Substitutions in a nanobody designed against Rhodocoxin

Target, Rhodocoxin: MENIITINVEDRDGTRQEVQVPTDVNLSLMEILKASEYDILATCGGMALCATCHVEVISGAENLTQAEDQELDMLDTLPDADDNSRLACQLRLTDMNNGLTIKIKGSLQ

Starting nanobody, numbered sequentially along its chain: QLQLVESGGGLVQAGGSMRLSCAASRNSDIDSMGWHRQAPGKQRELVAKIRGGILNKADSVKGRFTISRDNTKNTVYLQMNSLKVEDTAVYYCAAKLYGVYETYWGQGTQVTVSS

All structures and effects described here come from computational prediction, and none has been confirmed by experiment.

1. The starting nanobody is the first baseline, and the substitution is N56→Q in CDR2. The binder's N56 hydrogen-bonds to target Q17 and S36 and rests against V19 and S36. By the model's reckoning, the N56→Q variant is a weaker binder than the baseline. It cannot be placed reliably on the target, so its contacts are unknown. Glutamine carries the same amide one methylene farther out, which may be too long a reach for this site. N56 stays.

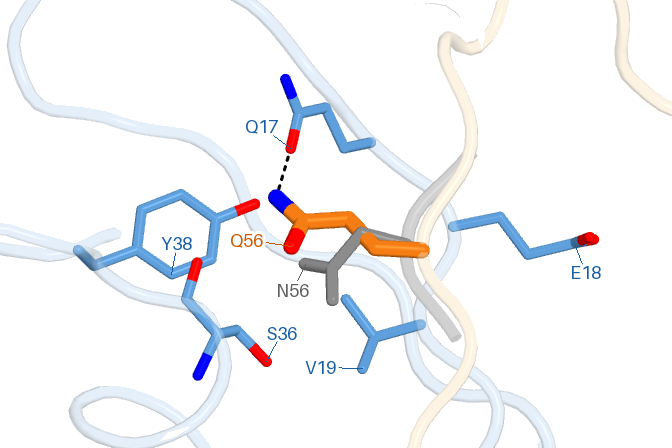
Close-up of N56→Q, with the old side chain in gray, the new one in orange, and target Q17, E18, V19, S36 and Y38 in blue. In every panel, a dashed line is a polar contact in that particular model; some don't hold up in repeat predictions, and the text doesn't count them.

2. N56→V replaces the same asparagine, the hydrogen-bonding partner of target Q17 and S36, with a small branched hydrocarbon. Swapped into the baseline, the change greatly boosts predicted binding. V56 lies against target Q17, V19 and S36, while binder K49 and I54 lose their close packing with target S36 and I32, respectively. The likely lesson is that this spot, where a target strand meets a helix, rewards a compact nonpolar fit more than hydrogen bonds, whose formation requires polar groups to shed water. V56 enters the baseline.

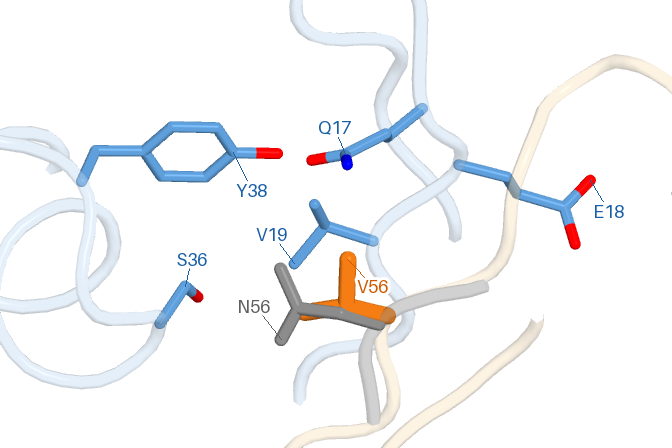
N56→V is shown with target Q17, E18, V19, S36 and Y38.

3. K96→H alters a CDR3 lysine that forms a salt bridge with E37, in a loop of the target. In the prediction, the variant looks like a worse binder than the baseline. H96 only grazes E37. Histidine is shorter than lysine and mostly uncharged at neutral pH, so it probably lacks both the reach and the charge to pair with the carboxylate. K96 is retained.

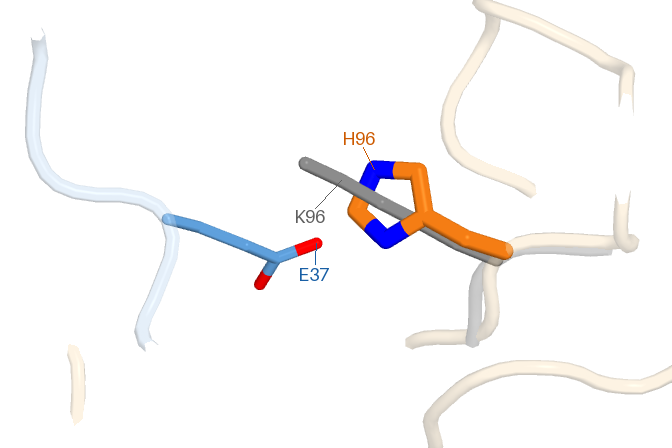
K96→H is shown beside target E37.

4. K57→Y changes a CDR2 residue that meets target E18 through both a backbone-to-backbone hydrogen bond and a salt bridge. The K57→Y form is predicted to grip the target far less tightly. No dependable arrangement of the complex emerges. One possibility is that the bulky ring disturbs the pairing of CDR2 with the target strand, but there are no contacts to confirm this. The baseline keeps K57.

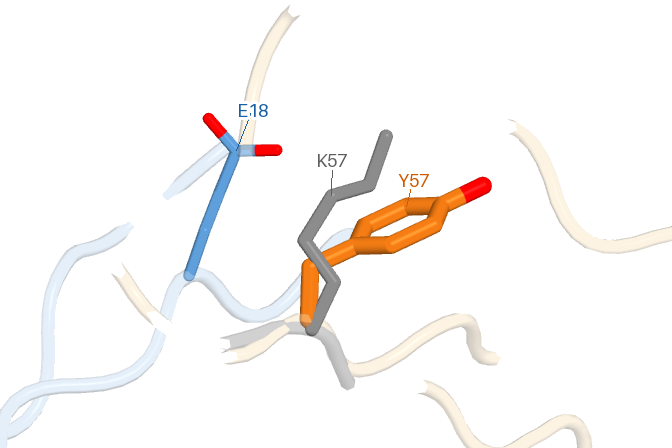
K57→Y is laid onto the earlier design's pose, next to target E18.

5. K96→R puts another positive side chain in place of the lysine that pairs with target E37. By the model's reckoning, this variant is about as good a binder as the baseline. R96 preserves the salt bridge, although binder K57 loses its own with target E18. Taken with the histidine result, this suggests that position 96 needs a long, positively charged side chain and cares little about the shape of its tip. The baseline is unchanged.

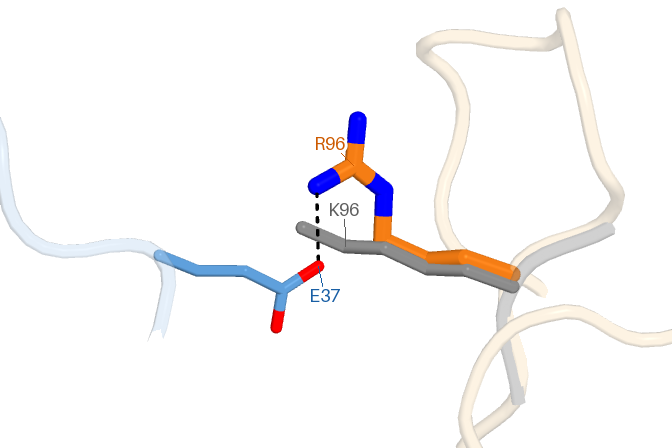
K96→R is shown with target E37.

6. R51→M replaces a CDR2 arginine that hydrogen-bonds to the backbone of A35 in the target helix. Introduced into the baseline, the substitution severely impairs modelled binding. The variant's position on the target is uncertain. Methionine is long and flexible but has neither a charge nor a side-chain hydrogen-bond donor, so arginine's guanidinium group is probably what matters here. R51 remains.

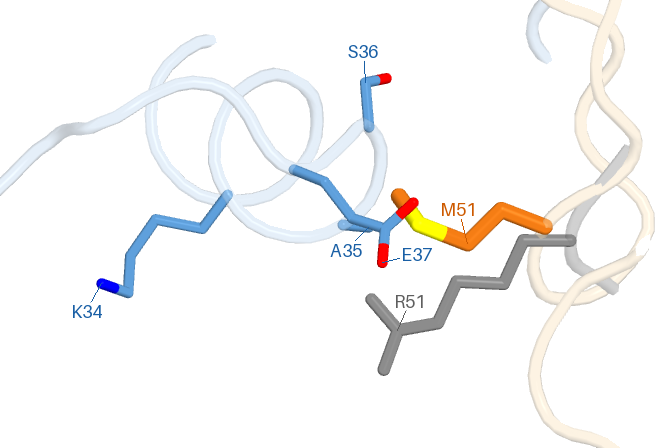
R51→M is laid onto the earlier design's pose, with target K34, A35, S36 and E37.

7. This round combines G53→L/V100→E/T103→P. In CDR2, G53 has only marginal contact with target Q20 and P22, while V100 and T103 in CDR3 make no lasting contact. The variant looks, in the model, like a better binder than the baseline. L53 now sits against target P22, E100 and P103 still do not engage the target, and the salt bridge from binder K57 to target E18 disappears. Nonpolar contact between leucine and the proline ring is a plausible source of the gain, but no variant separates the three substitutions. All three are carried forward.

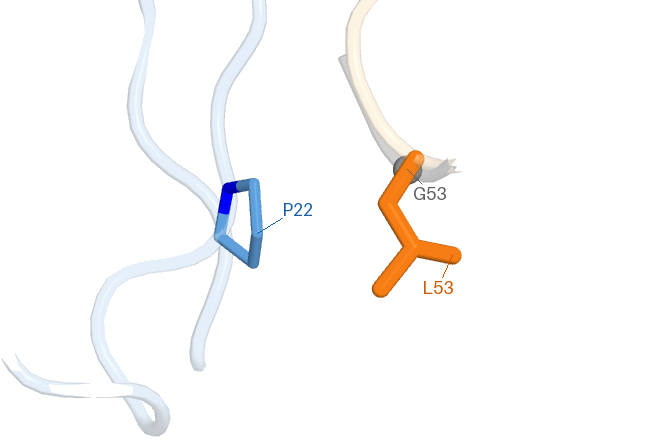
G53→L is shown next to target P22.

8. L55→I/V56→I/A58→G changes three closely spaced CDR2 residues. L55 lies against target Q20 and pairs with its backbone, V56 contacts target Q17 and V19, and A58 just brushes target R16. This form of the binder is expected to grip the target much less tightly. Yet I55 keeps the same interactions, I56 touches Q17, V19 and S36, and G58 skims R16 and Q17, so the contacts do not explain the loss. Crowding by isoleucine or extra backbone freedom from glycine might contribute. None of the three is kept.

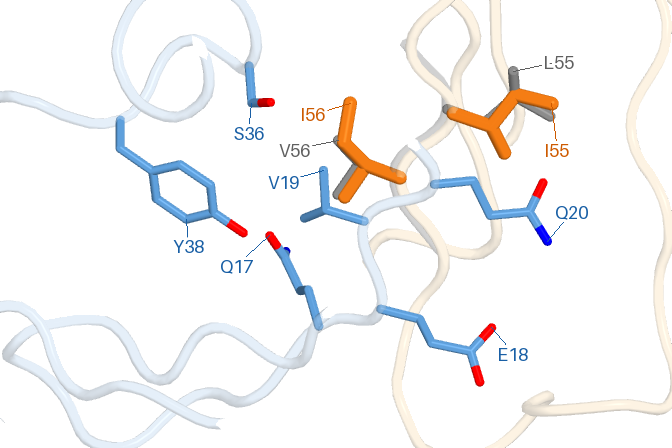
V56→I and L55→I are shown with target Q17, E18, V19, Q20, S36 and Y38.

9. K49→H/R51→E/K57→H replaces three basic residues in CDR2. K49 hydrogen-bonds to the backbone of target S36 and forms a salt bridge with E37. R51 leans on target A35 and bonds to its backbone, and K57 pairs backbone to backbone with target E18. By the model's reckoning, the variant is a far weaker binder than the baseline. It has no trustworthy placement on the target. Removing positive charge and adding a carboxylate near target E37 is probably unfavorable, though the loss cannot be assigned to any one substitution. The baseline stands.

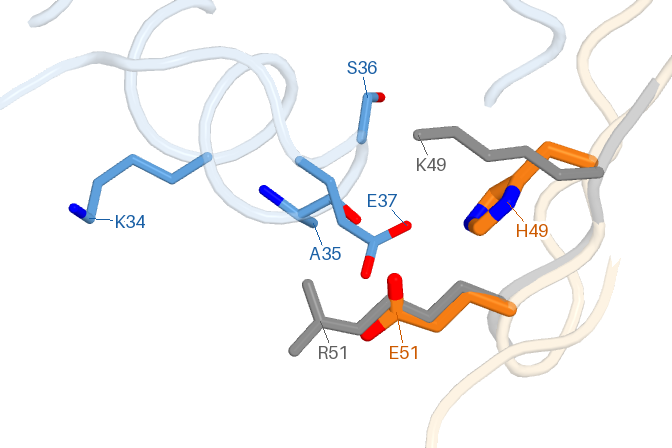
R51→E and K49→H are laid onto the earlier design's pose, with target K34, A35, S36 and E37.

10. S32→V changes a serine in the binder's CDR1 that has only glancing contact with target E37. Swapped into the baseline, it boosts predicted binding. V32 is just as peripheral, and binder R51 and I54 lose their packing with target A35 and V21, respectively, so the contacts offer no clear reason for the gain. Valine may act indirectly, perhaps by steadying the neighboring binder structure. V32 joins the baseline.

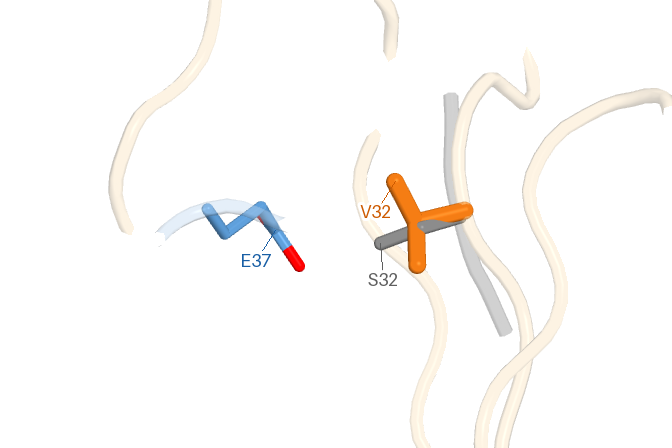
S32→V is shown with target E37.

11. I54→V/L55→K/K96→S spans CDR2 and CDR3. I54 lightly touches target V19 through P22 as well as A35 and S36. L55 has its packing and backbone bond with target Q20, and K96 lies against target E37 in a salt bridge. The modelled variant looks like a much worse binder than the baseline. V54 settles against target V21, K55 preserves the Q20 interactions, and binder K49 and R51 gain packing with target E37 and A35, respectively. S96, however, has no lasting contact. The missing salt bridge is a likely contributor, in line with round 3, but the other substitutions may share the blame. All three are dropped.

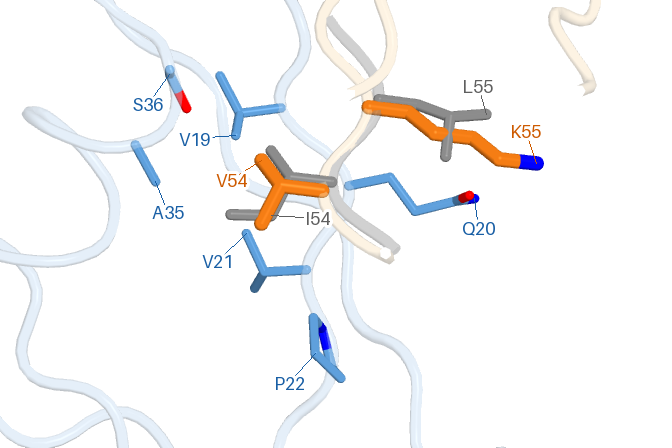
I54→V and L55→K are shown with target V19, Q20, V21, P22, A35 and S36.

12. V56→Q puts an amide where the binder's valine nestles among target Q17, V19 and S36. The V56→Q form is computed to grip the target far less tightly. Q56 nevertheless hydrogen-bonds to target Q17, Y38 and the S36 backbone and stays against V19 and S36, while binder I54 gains contact with target V21. Added hydrogen bonds need not improve a design: here they probably fail to repay the cost of dehydrating and immobilizing a longer polar side chain. V56 is retained.

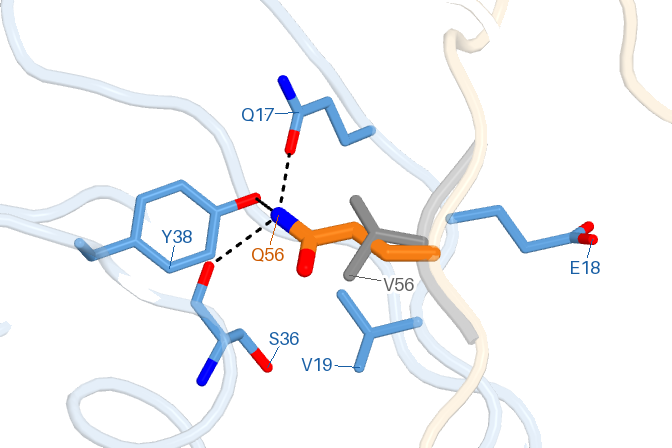
V56→Q is shown among target Q17, E18, V19, S36 and Y38.

13. R51→V places a short nonpolar residue where the binder's arginine hydrogen-bonds to the backbone of target A35. By the model's reckoning, the variant is a much weaker binder than the baseline. V51 scarcely reaches target A35 and E37. Elsewhere, binder V56 loses its packing with target S36, and binder I54 gains packing with target V21. Since methionine also fares badly, the position appears to need arginine's charged, hydrogen-bonding tip, which neither nonpolar residue supplies. R51 stays.

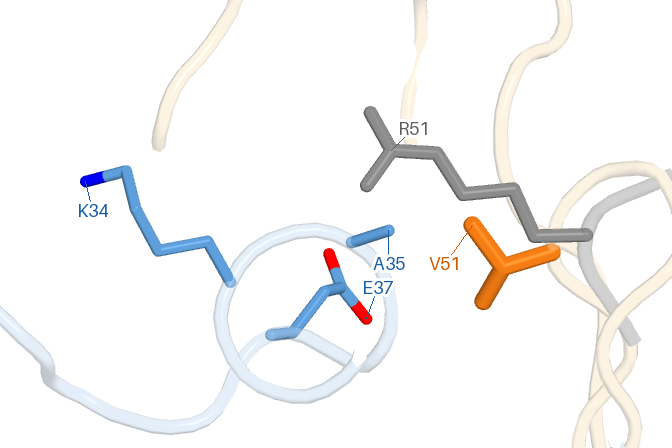
R51→V is shown with target K34, A35 and E37.

14. V56→A trims the side chain that contacts target Q17, V19 and S36 to a methyl group. Made in the baseline, this change sharply impairs predicted binding. A56 makes only faint contact with target Q17, E18 and V19. Nonpolar character alone thus seems insufficient, and the side chain probably needs valine's volume to fill the space between strand and helix. The baseline keeps V56.

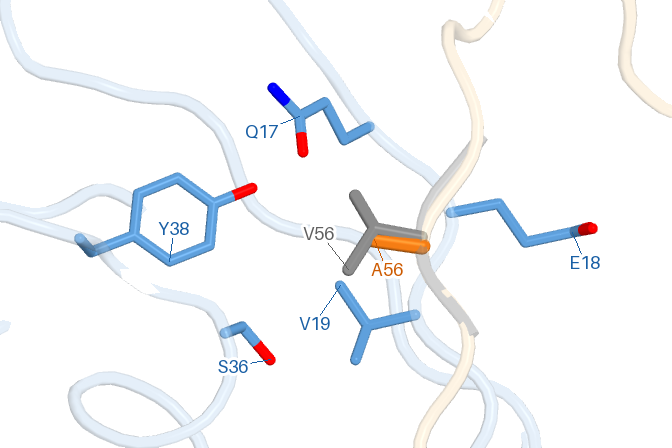
V56→A is shown with target Q17, E18, V19, S36 and Y38.

15. K57→N changes the CDR2 lysine whose backbone hydrogen-bonds to that of target E18. In the prediction, the variant looks like neither a better nor a worse binder than the baseline. N57 maintains the backbone bond, and binder I54 picks up contact with target V21. This position seems to work mainly through its main chain, with no need for a positive charge, although the tyrosine result warns that not every side chain fits. K57 is left in place.

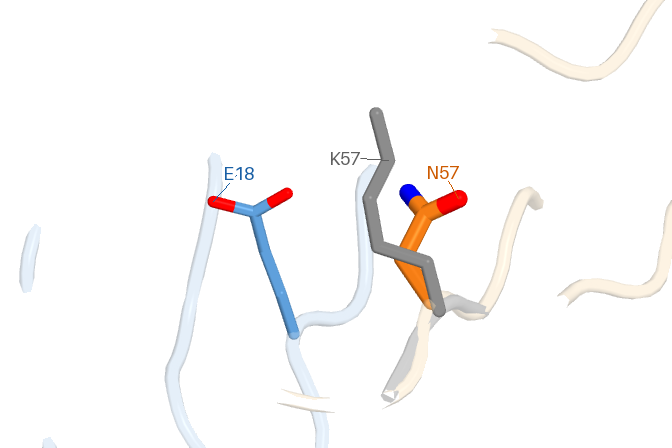
K57→N is shown beside target E18.

16. L55→H replaces the CDR2 leucine that rests on target Q20 and pairs with its backbone. The L55→H form is predicted to grip the target about as tightly as the baseline. H55 reproduces both interactions, and binder R51 gains packing with target A35. Backbone pairing again seems to matter more than side-chain identity, and an imidazole ring can apparently lie against Q20 as well as leucine does. L55 stays.

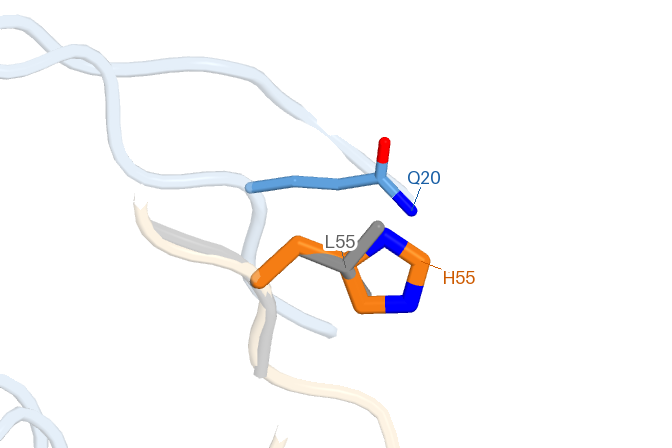
L55→H is shown with target Q20.

The highest-ranked design is the baseline established in round 10. It carries S32→V/G53→L/N56→V/V100→E/T103→P, has a confidently modelled interface, and is predicted to bind far better than the starting nanobody.

Final sequence: QLQLVESGGGLVQAGGSMRLSCAASRNSDIDVMGWHRQAPGKQRELVAKIRGLILVKADSVKGRFTISRDNTKNTVYLQMNSLKVEDTAVYYCAAKLYGEYEPYWGQGTQVTVSS

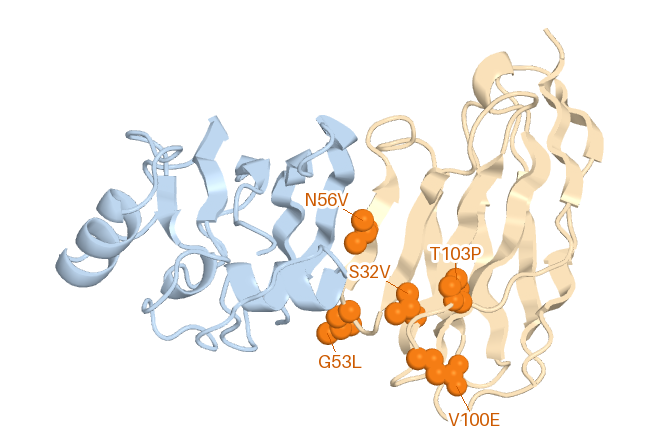
The whole final complex is shown with the target in pale blue, the binder in pale orange, and the side chains that differ from the start as orange spheres.

The predictions favor a binder whose CDR2 runs along the target strand, with the backbones of binder L55, K57 and framework D59 bonded to target Q20, E18 and R16, and with framework K62 resting on E18. Histidine is tolerated at binder position 55 and asparagine at 57, whereas tyrosine at 57 is best avoided. Position 56 calls for a compact nonpolar side chain against target Q17, V19 and S36. Valine ranks well above alanine, asparagine and glutamine there, and isoleucine appears only in a combination that fares poorly.

At the target helix and the loop beyond it, the predictions favor long, positive side chains. Binder R51 bonds to the A35 backbone, binder K49 reaches the S36 backbone and E37, and either lysine or arginine at binder position 96 pairs with E37. Every variant that puts a neutral or acidic residue at one of these positions ranks lower. Valine at binder position 32 is favored for reasons the contacts leave open, and leucine at 53, against target P22, is favored as part of a set with E100 and P103.